# Reading a nanobody interface on a Sec20 family protein

The nanobody covers a helical surface that mixes hydrophobic, polar and charged side chains. That surface belongs to a Sec20 family protein from flowering plants (Mesangiospermae), possibly a single domain of it.

Target: MDGVTQAVENLKKEWGQAVSQLDENITAIESCGKTGKGTEEANYLPRLNGSAQDALQLLKSLQFQLDLLAQQLPTFDEVQSGQATLKSWDEQYKKLRISLRNANL

Starting nanobody: EVQLVESGGGLVQPGGSLRLSCAASDYTFSSLAMGWYRQAPGKGREFVAAITSGGRTYYADSVKGRFTISRDNSKNTVYLQMNSLRAEDTAVYYCAAFRLSSVDASYWGQGTQVTVSS

Folding the sequences together gives this model.
């Protein structure tokens, strides 16, 4: 596997990890909203939202980095696959952003 | 080695505008992707905006619709137009350049301070 192809695979792994972290944050925020407990819950929710916003910013940076690398893949089919991944990531990002907003309602 | 020099920072009231510039010293500027990052006190450096060598742009959700990144390859310069500034935009803004096959920025500027305060 060449260096560009390996870098793209590493980005996909990092994307998956960031999405998993954001999903966990969203689930935790939803749980906090339902229980609504005490002073410690009040401090916990801002930390969860901060972490979720950090994850959203990371996802956007990863889209940028994939755009940089995908154009350098060795075959037309691989470049085209990279562009399809970018589109899929953008759709996923939008859904996650909406889910985060809804979790805080 | 690419040297990056930011300018255009300053003190501005909320709702105001600033335009940041980042001049690059490298004749290969047109092949570099360029980005803006910022760091508020006590926080890590966070992504703001980026532009590829082909002109495709990316923005953090917190700035989309208010900030515009652009580039002028004839002047080896990337710009960040910042409108509708808010107190939370207060930070040191860093220009970054990315070489091919790198997931991390290859070069960083020294930063320019933006302060949004009444």

The structures are models, and every verdict on binding is a prediction calculated from them, with nothing measured. Residues are numbered sequentially along each chain, without an antibody numbering scheme. Substitutions are always in the nanobody, and each round is compared with the baseline, the best design so far.

## 1. F98L

F98 in CDR3 packs against target F64 and L68. Can a smaller hydrophobic residue do its job?

Prediction: The substitution is predicted to be severely damaging, and no reliable binding pose emerges. Leucine probably cannot fill the space that the aromatic ring occupies.

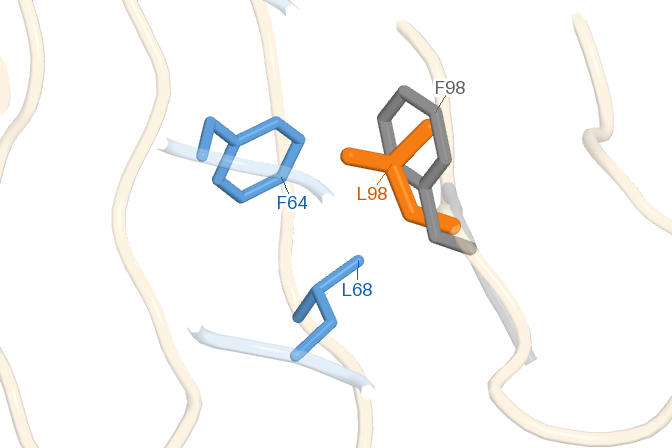
F98L overlaid on the baseline pose beside F64 and L68, with the old side chain gray, the new one orange and target residues blue. In every panel, a dashed line is a polar contact in that particular model; the text follows the consensus of the predictions, so the two can differ.

## 2. V103R

V103 in CDR3 rests against target L11 and L69. What happens with a long, positively charged side chain here?

Prediction: Predicted affinity is higher, and V103R enters the baseline. Arginine keeps the L11 contact, forms a salt bridge with target E14, and makes side-chain and backbone hydrogen bonds to target Q65. Its hydrocarbon stem apparently stands in for valine while its tip reaches polar partners.

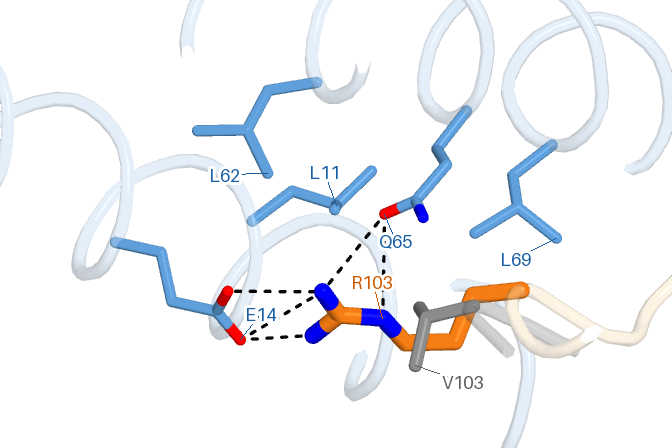
V103R near target L11, E14, Q65 and L69.

## 3. R56H, Y58Q, S102F

In CDR2, R56 forms a salt bridge with target D67, while Y58 hydrogen-bonds to D67 and lies against K60, Q63 and F64. S102 in CDR3 grazes target L68 and L69. How does replacing all three fare?

Prediction: Predicted affinity is much lower, with no trustworthy pose. Weakening both links to D67 is a plausible cause, though the three effects cannot be separated.

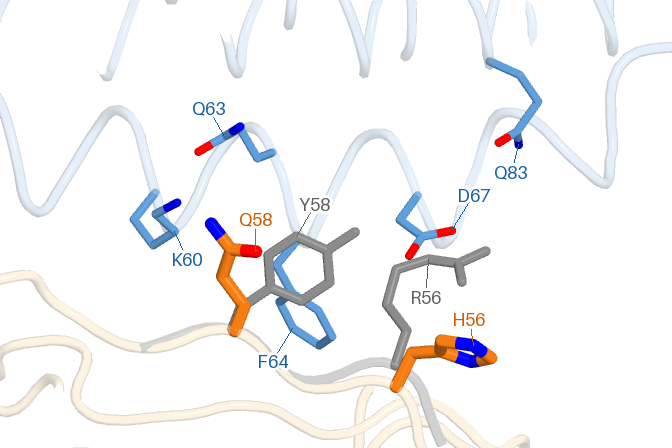
Y58Q and R56H overlaid on the baseline pose near target K60, Q63, F64 and D67.

## 4. F98L

F98 still sits against target F64 and L68. With R103 now present, does leucine behave differently?

Prediction: It is again predicted to be severely damaging, leaving the pose uncertain. The arginine's bonds apparently cannot compensate for the missing ring.

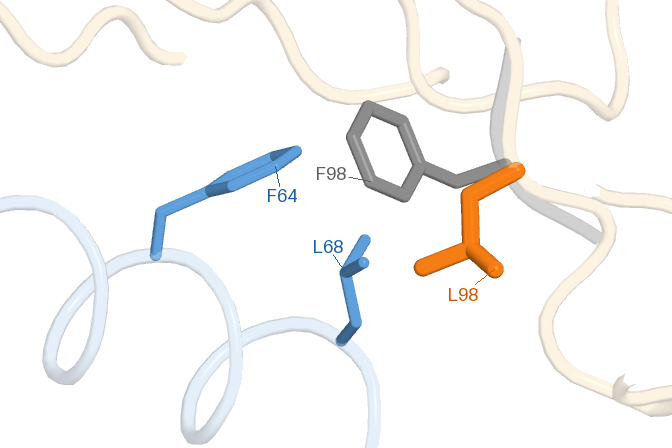
F98L overlaid on the baseline pose beside target F64 and L68.

## 5. A33W, A50F, R103Y

A33 in CDR1 touches target F64 and L68, A50 in CDR2 touches F64, and R103 bonds to E14 and Q65. What do three aromatic residues bring?

Prediction: Modeled affinity falls sharply, and no dependable pose remains. Large rings may crowd F64, and tyrosine cannot form the salt bridge.

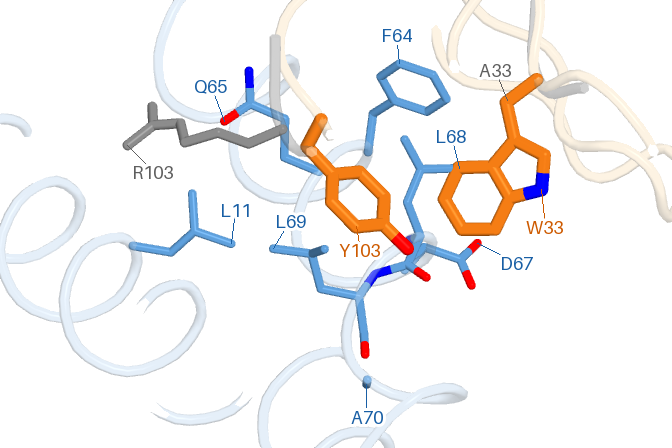
R103Y and A33W overlaid on the baseline pose near target L11, F64, Q65 and L68.

## 6. R56D, S101V

R56 pairs with target D67, and S101 in CDR3 brushes target V4, L69 and Q72. What follows from a charge reversal plus a small hydrophobic residue?

Prediction: The pair is predicted to be highly damaging, and the complex cannot be modeled with confidence. Aspartate would likely repel D67, although valine may contribute.

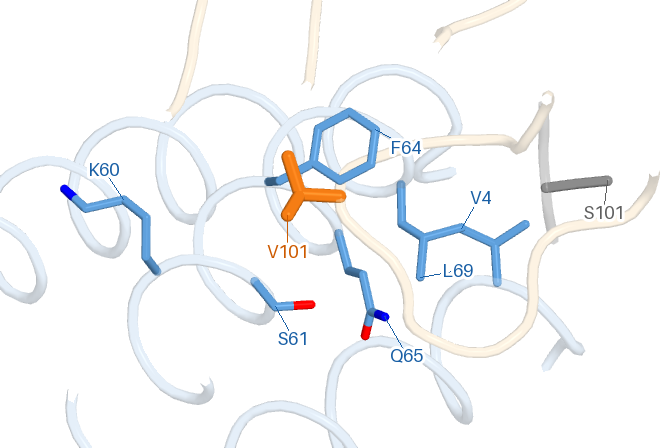
S101V overlaid on the baseline pose, with target V4, F64, Q65 and L69.

## 7. F98M, S102K, R103L

F98 contacts target F64 and L68, S102 skims L68 and L69, and R103 bonds to E14 and Q65. Can CDR3 take methionine and leucine while its positive charge moves one position?

Prediction: Predicted affinity is far lower, without a credible pose. Losing both the ring and the arginine's bonds could explain this.

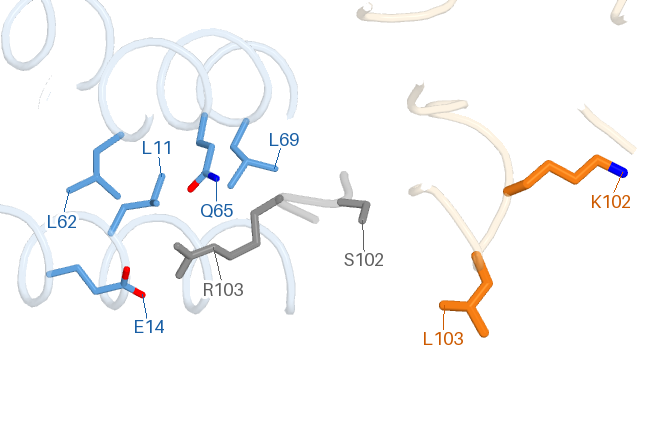
R103L and S102K overlaid on the baseline pose near target L11, E14, Q65 and L69.

## 8. A50L, Y58E

A50 and Y58 both touch target F64, and Y58 also hydrogen-bonds to D67. How do leucine and glutamate suit this patch?

Prediction: Together they are predicted to be very damaging, and the pose is unresolved. Glutamate probably brings a like charge toward D67, while leucine may crowd F64.

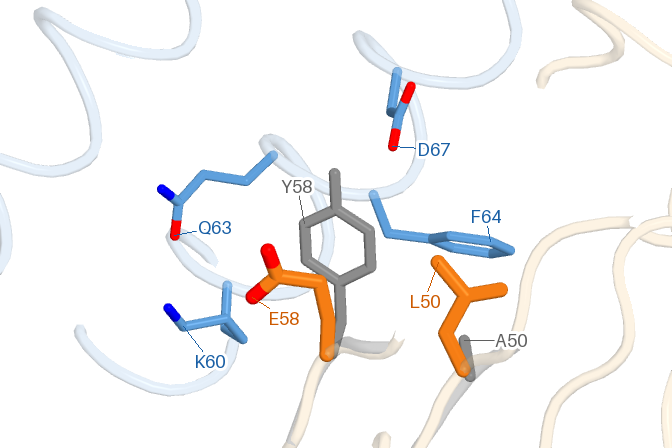
Y58E and A50L overlaid on the baseline pose near target K60, Q63, F64 and D67.

## 9. T52R

T52 in CDR2 lies against target F64, not far from acidic D67. Does arginine suit this position?

Prediction: Predicted affinity drops steeply, with no convincing pose. The space beside F64 may be too tight for anything much larger than threonine.

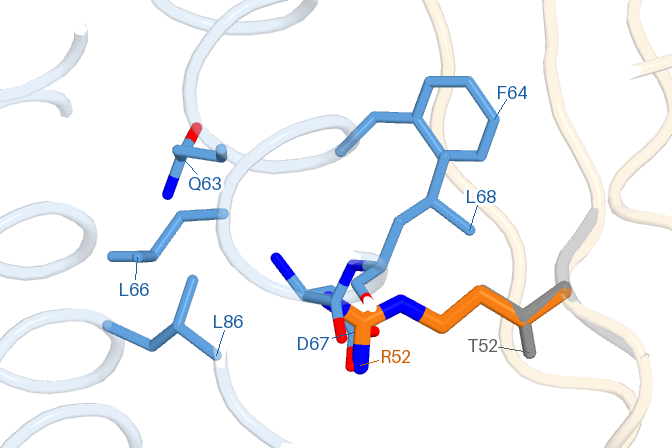
T52R overlaid on the baseline pose near target F64, D67 and L68.

## 10. T52I, Y59Q

T52 contacts target F64, while Y59 in CDR2 only grazes target K60. What do isoleucine and glutamine change?

Prediction: Predicted affinity is much lower. I52 meets target Q71 and F76 instead of F64, Q59 has no lasting contact, and nanobody F47 loses target S61. The nanobody seems to shift, and either substitution could be responsible.

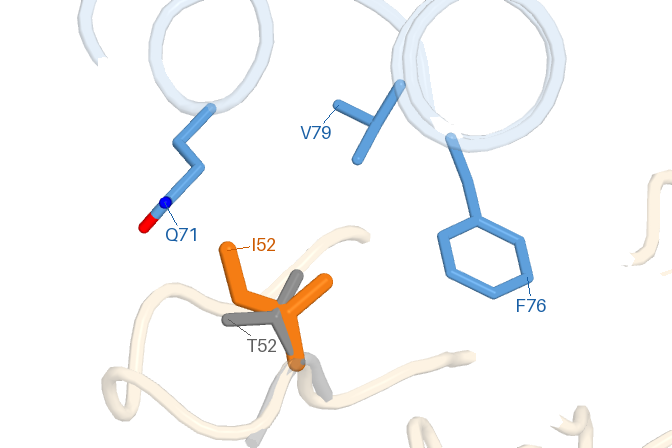
T52I near target Q71, F76 and V79, with the earlier nanobody overlaid on the new pose.

## 11. A33P, R103V, S106L

A33 touches target F64 and L68, R103 bonds to E14 and Q65, and S106 in CDR3 has no lasting target contact. How does this trio fare?

Prediction: It is predicted to be severely damaging, and no reliable pose is found. Valine gives up the salt bridge, and proline may distort the backbone beside F64.

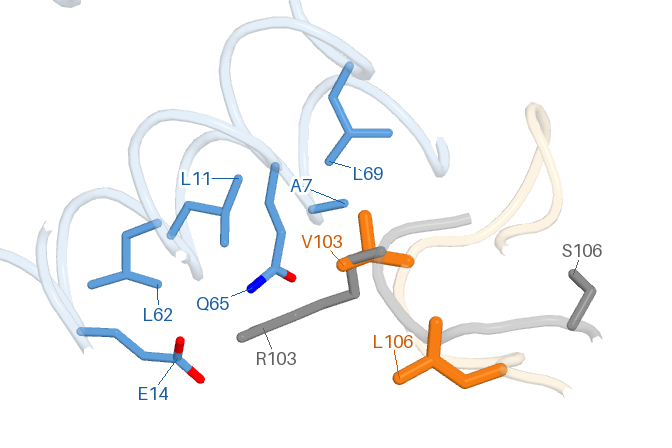
R103V and S106L, with target L11, E14, Q65 and L69.

## 12. G54Y, L100P, S101N

G54 in CDR2 makes no lasting contact. In CDR3, L100 leans on target Q72, and S101 brushes V4, L69 and Q72. What comes of changing both loops?

Prediction: The set is predicted to be advantageous, and all three join the baseline. Y54 hydrogen-bonds to target D67 and Q71 and packs against Q71. P100 only grazes Q72, and N101 keeps serine's light contacts. Tyrosine's reach is a plausible explanation, but its effect is not isolated.

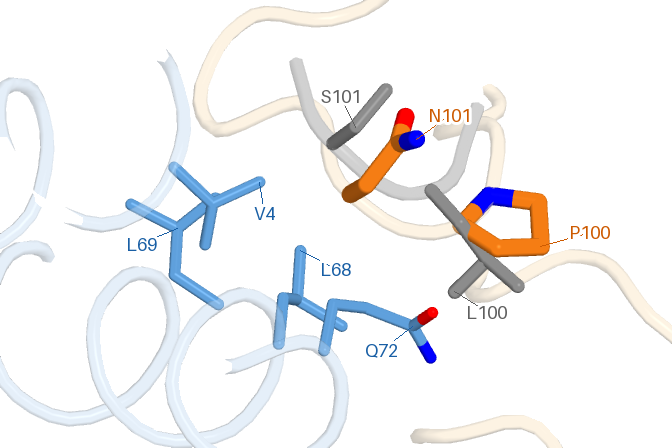
S101N and L100P near target V4, L68, L69 and Q72.

## 13. R103V, S106L

R103 now lies against target L11, Q65 and L69, still bonding to E14 and Q65. S106 has no steady partner. What does this pair do on the current baseline, with A33 intact?

Prediction: Predicted affinity is lower. V103 keeps the packing but loses the salt bridge and hydrogen bonds, L106 finds no partner, and nanobody E46 sits near the like-charged target D54. The lost bonds are the likely cause, consistent with round 2.

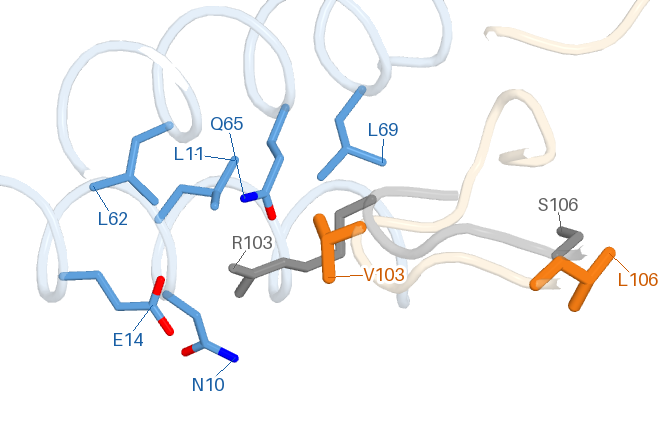
R103V and S106L, with target L11, E14, Q65 and L69.

## 14. S53T, N101G

S53 in CDR2 has no lasting contact, and N101 lightly touches target V4, L69 and Q72. What happens when one gains a methyl group and the other loses its side chain?

Prediction: Predicted affinity is higher, so both are carried forward. T53 still has no steady partner, and G101 adds only a faint touch on target L68. These contacts do not explain the gain, though glycine may ease the loop's turn.

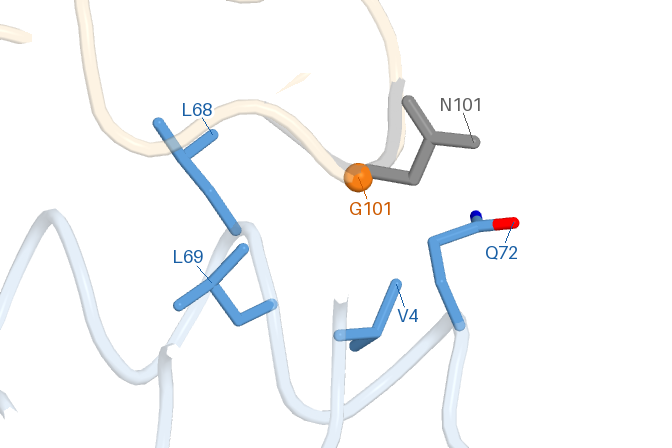
N101G near target V4, L68, L69 and Q72.

## 15. Y58L

Y58 lies across target K60, Q63, F64 and D67, hydrogen-bonding to the last. Is a hydrophobic side chain enough?

Prediction: Leucine is predicted to be highly damaging. It touches target K60, S61 and F64 but loses Q63 and D67. Elsewhere, A33 loses target F64, F47 loses S61, and Y54 loses its bond to D67, although G101 gains a backbone hydrogen bond to Q72. Tyrosine's ring and hydroxyl probably help seat the whole interface.

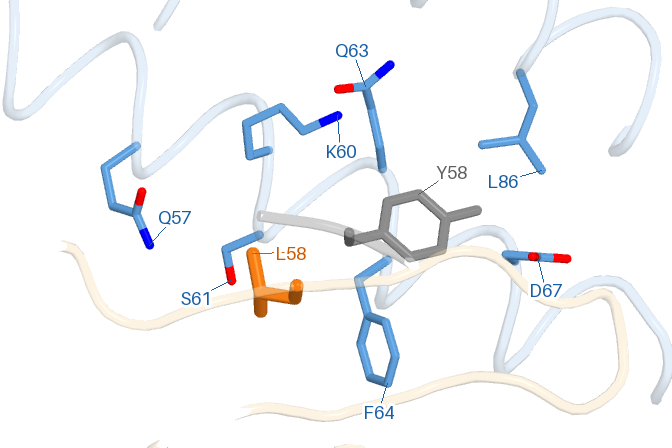
Y58L near target K60, S61, Q63, F64 and D67.

## 16. Y59W, P100D, G101W

Y59 grazes target K60, P100 now rests on Q72, and G101 skims V4, L68, L69 and Q72. What do two tryptophans and an aspartate do at these sites?

Prediction: Modeled affinity is far lower, and the pose is uncertain. Tryptophan at 101 may overfill a close approach, but the blame cannot be assigned.

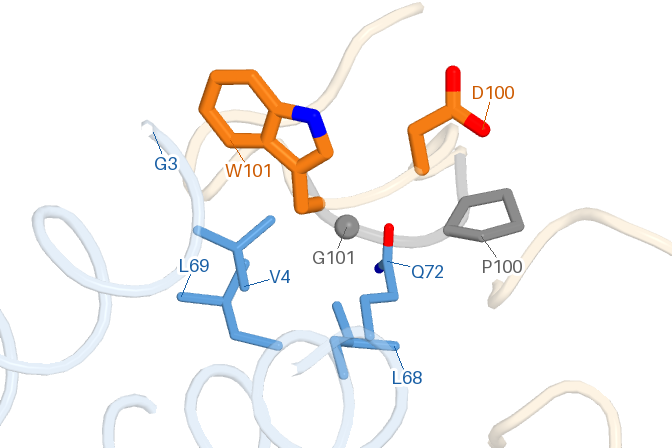
G101W and P100D near target V4, L68, L69 and Q72.

## 17. R56L, R103E

R56 and R103 form salt bridges with target D67 and E14, respectively. What if one turns neutral and the other negative?

Prediction: The pair is predicted to be severely damaging, with no dependable pose. Neither bridge can form, and glutamate probably repels E14.

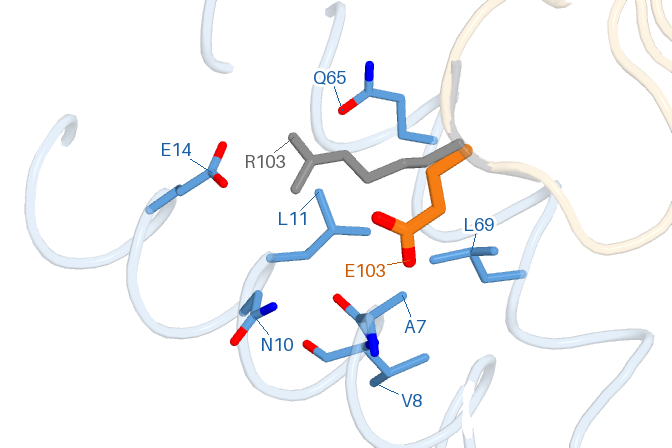
R103E overlaid on the baseline pose near target L11, E14, Q65 and L69.

## What this target wants

The best design is the baseline from round 14, carrying S53T, G54Y, L100P, S101G and V103R. Its interface is confidently modeled, and its predicted affinity is much higher than that of the starting nanobody.

Final nanobody: EVQLVESGGGLVQPGGSLRLSCAASDYTFSSLAMGWYRQAPGKGREFVAAITTYGRTYYADSVKGRFTISRDNSKNTVYLQMNSLRAEDTAVYYCAAFRPGSRDASYWGQGTQVTVSS

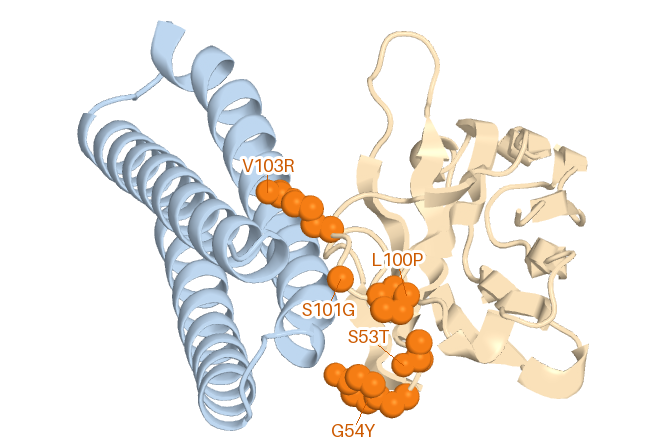
The final complex, with the target pale blue, the nanobody pale orange and side chains that differ from the start as orange spheres.

The predictions favor a snug fit around target F64 and L68, with aromatic F98 and compact A33, A50 and T52. They also favor positive charges and hydrogen-bond donors facing the target's acids: R103 for E14 and Q65, and R56, Y58 and Y54 for D67. Single substitutions support F98, T52, Y58 and R103, while evidence for the others comes from combinations.

P100 and G101 suit the edge near target Q72, though neither is tested alone. Framework contacts are also untested: E46 and A60 with target Q57, F47 with K60 and S61, and D61 in a salt bridge with R97.

The predictions argue against adding bulk beside F64, trading the rings at 58 or 98 for leucine, and placing acidic side chains opposite D67 or E14.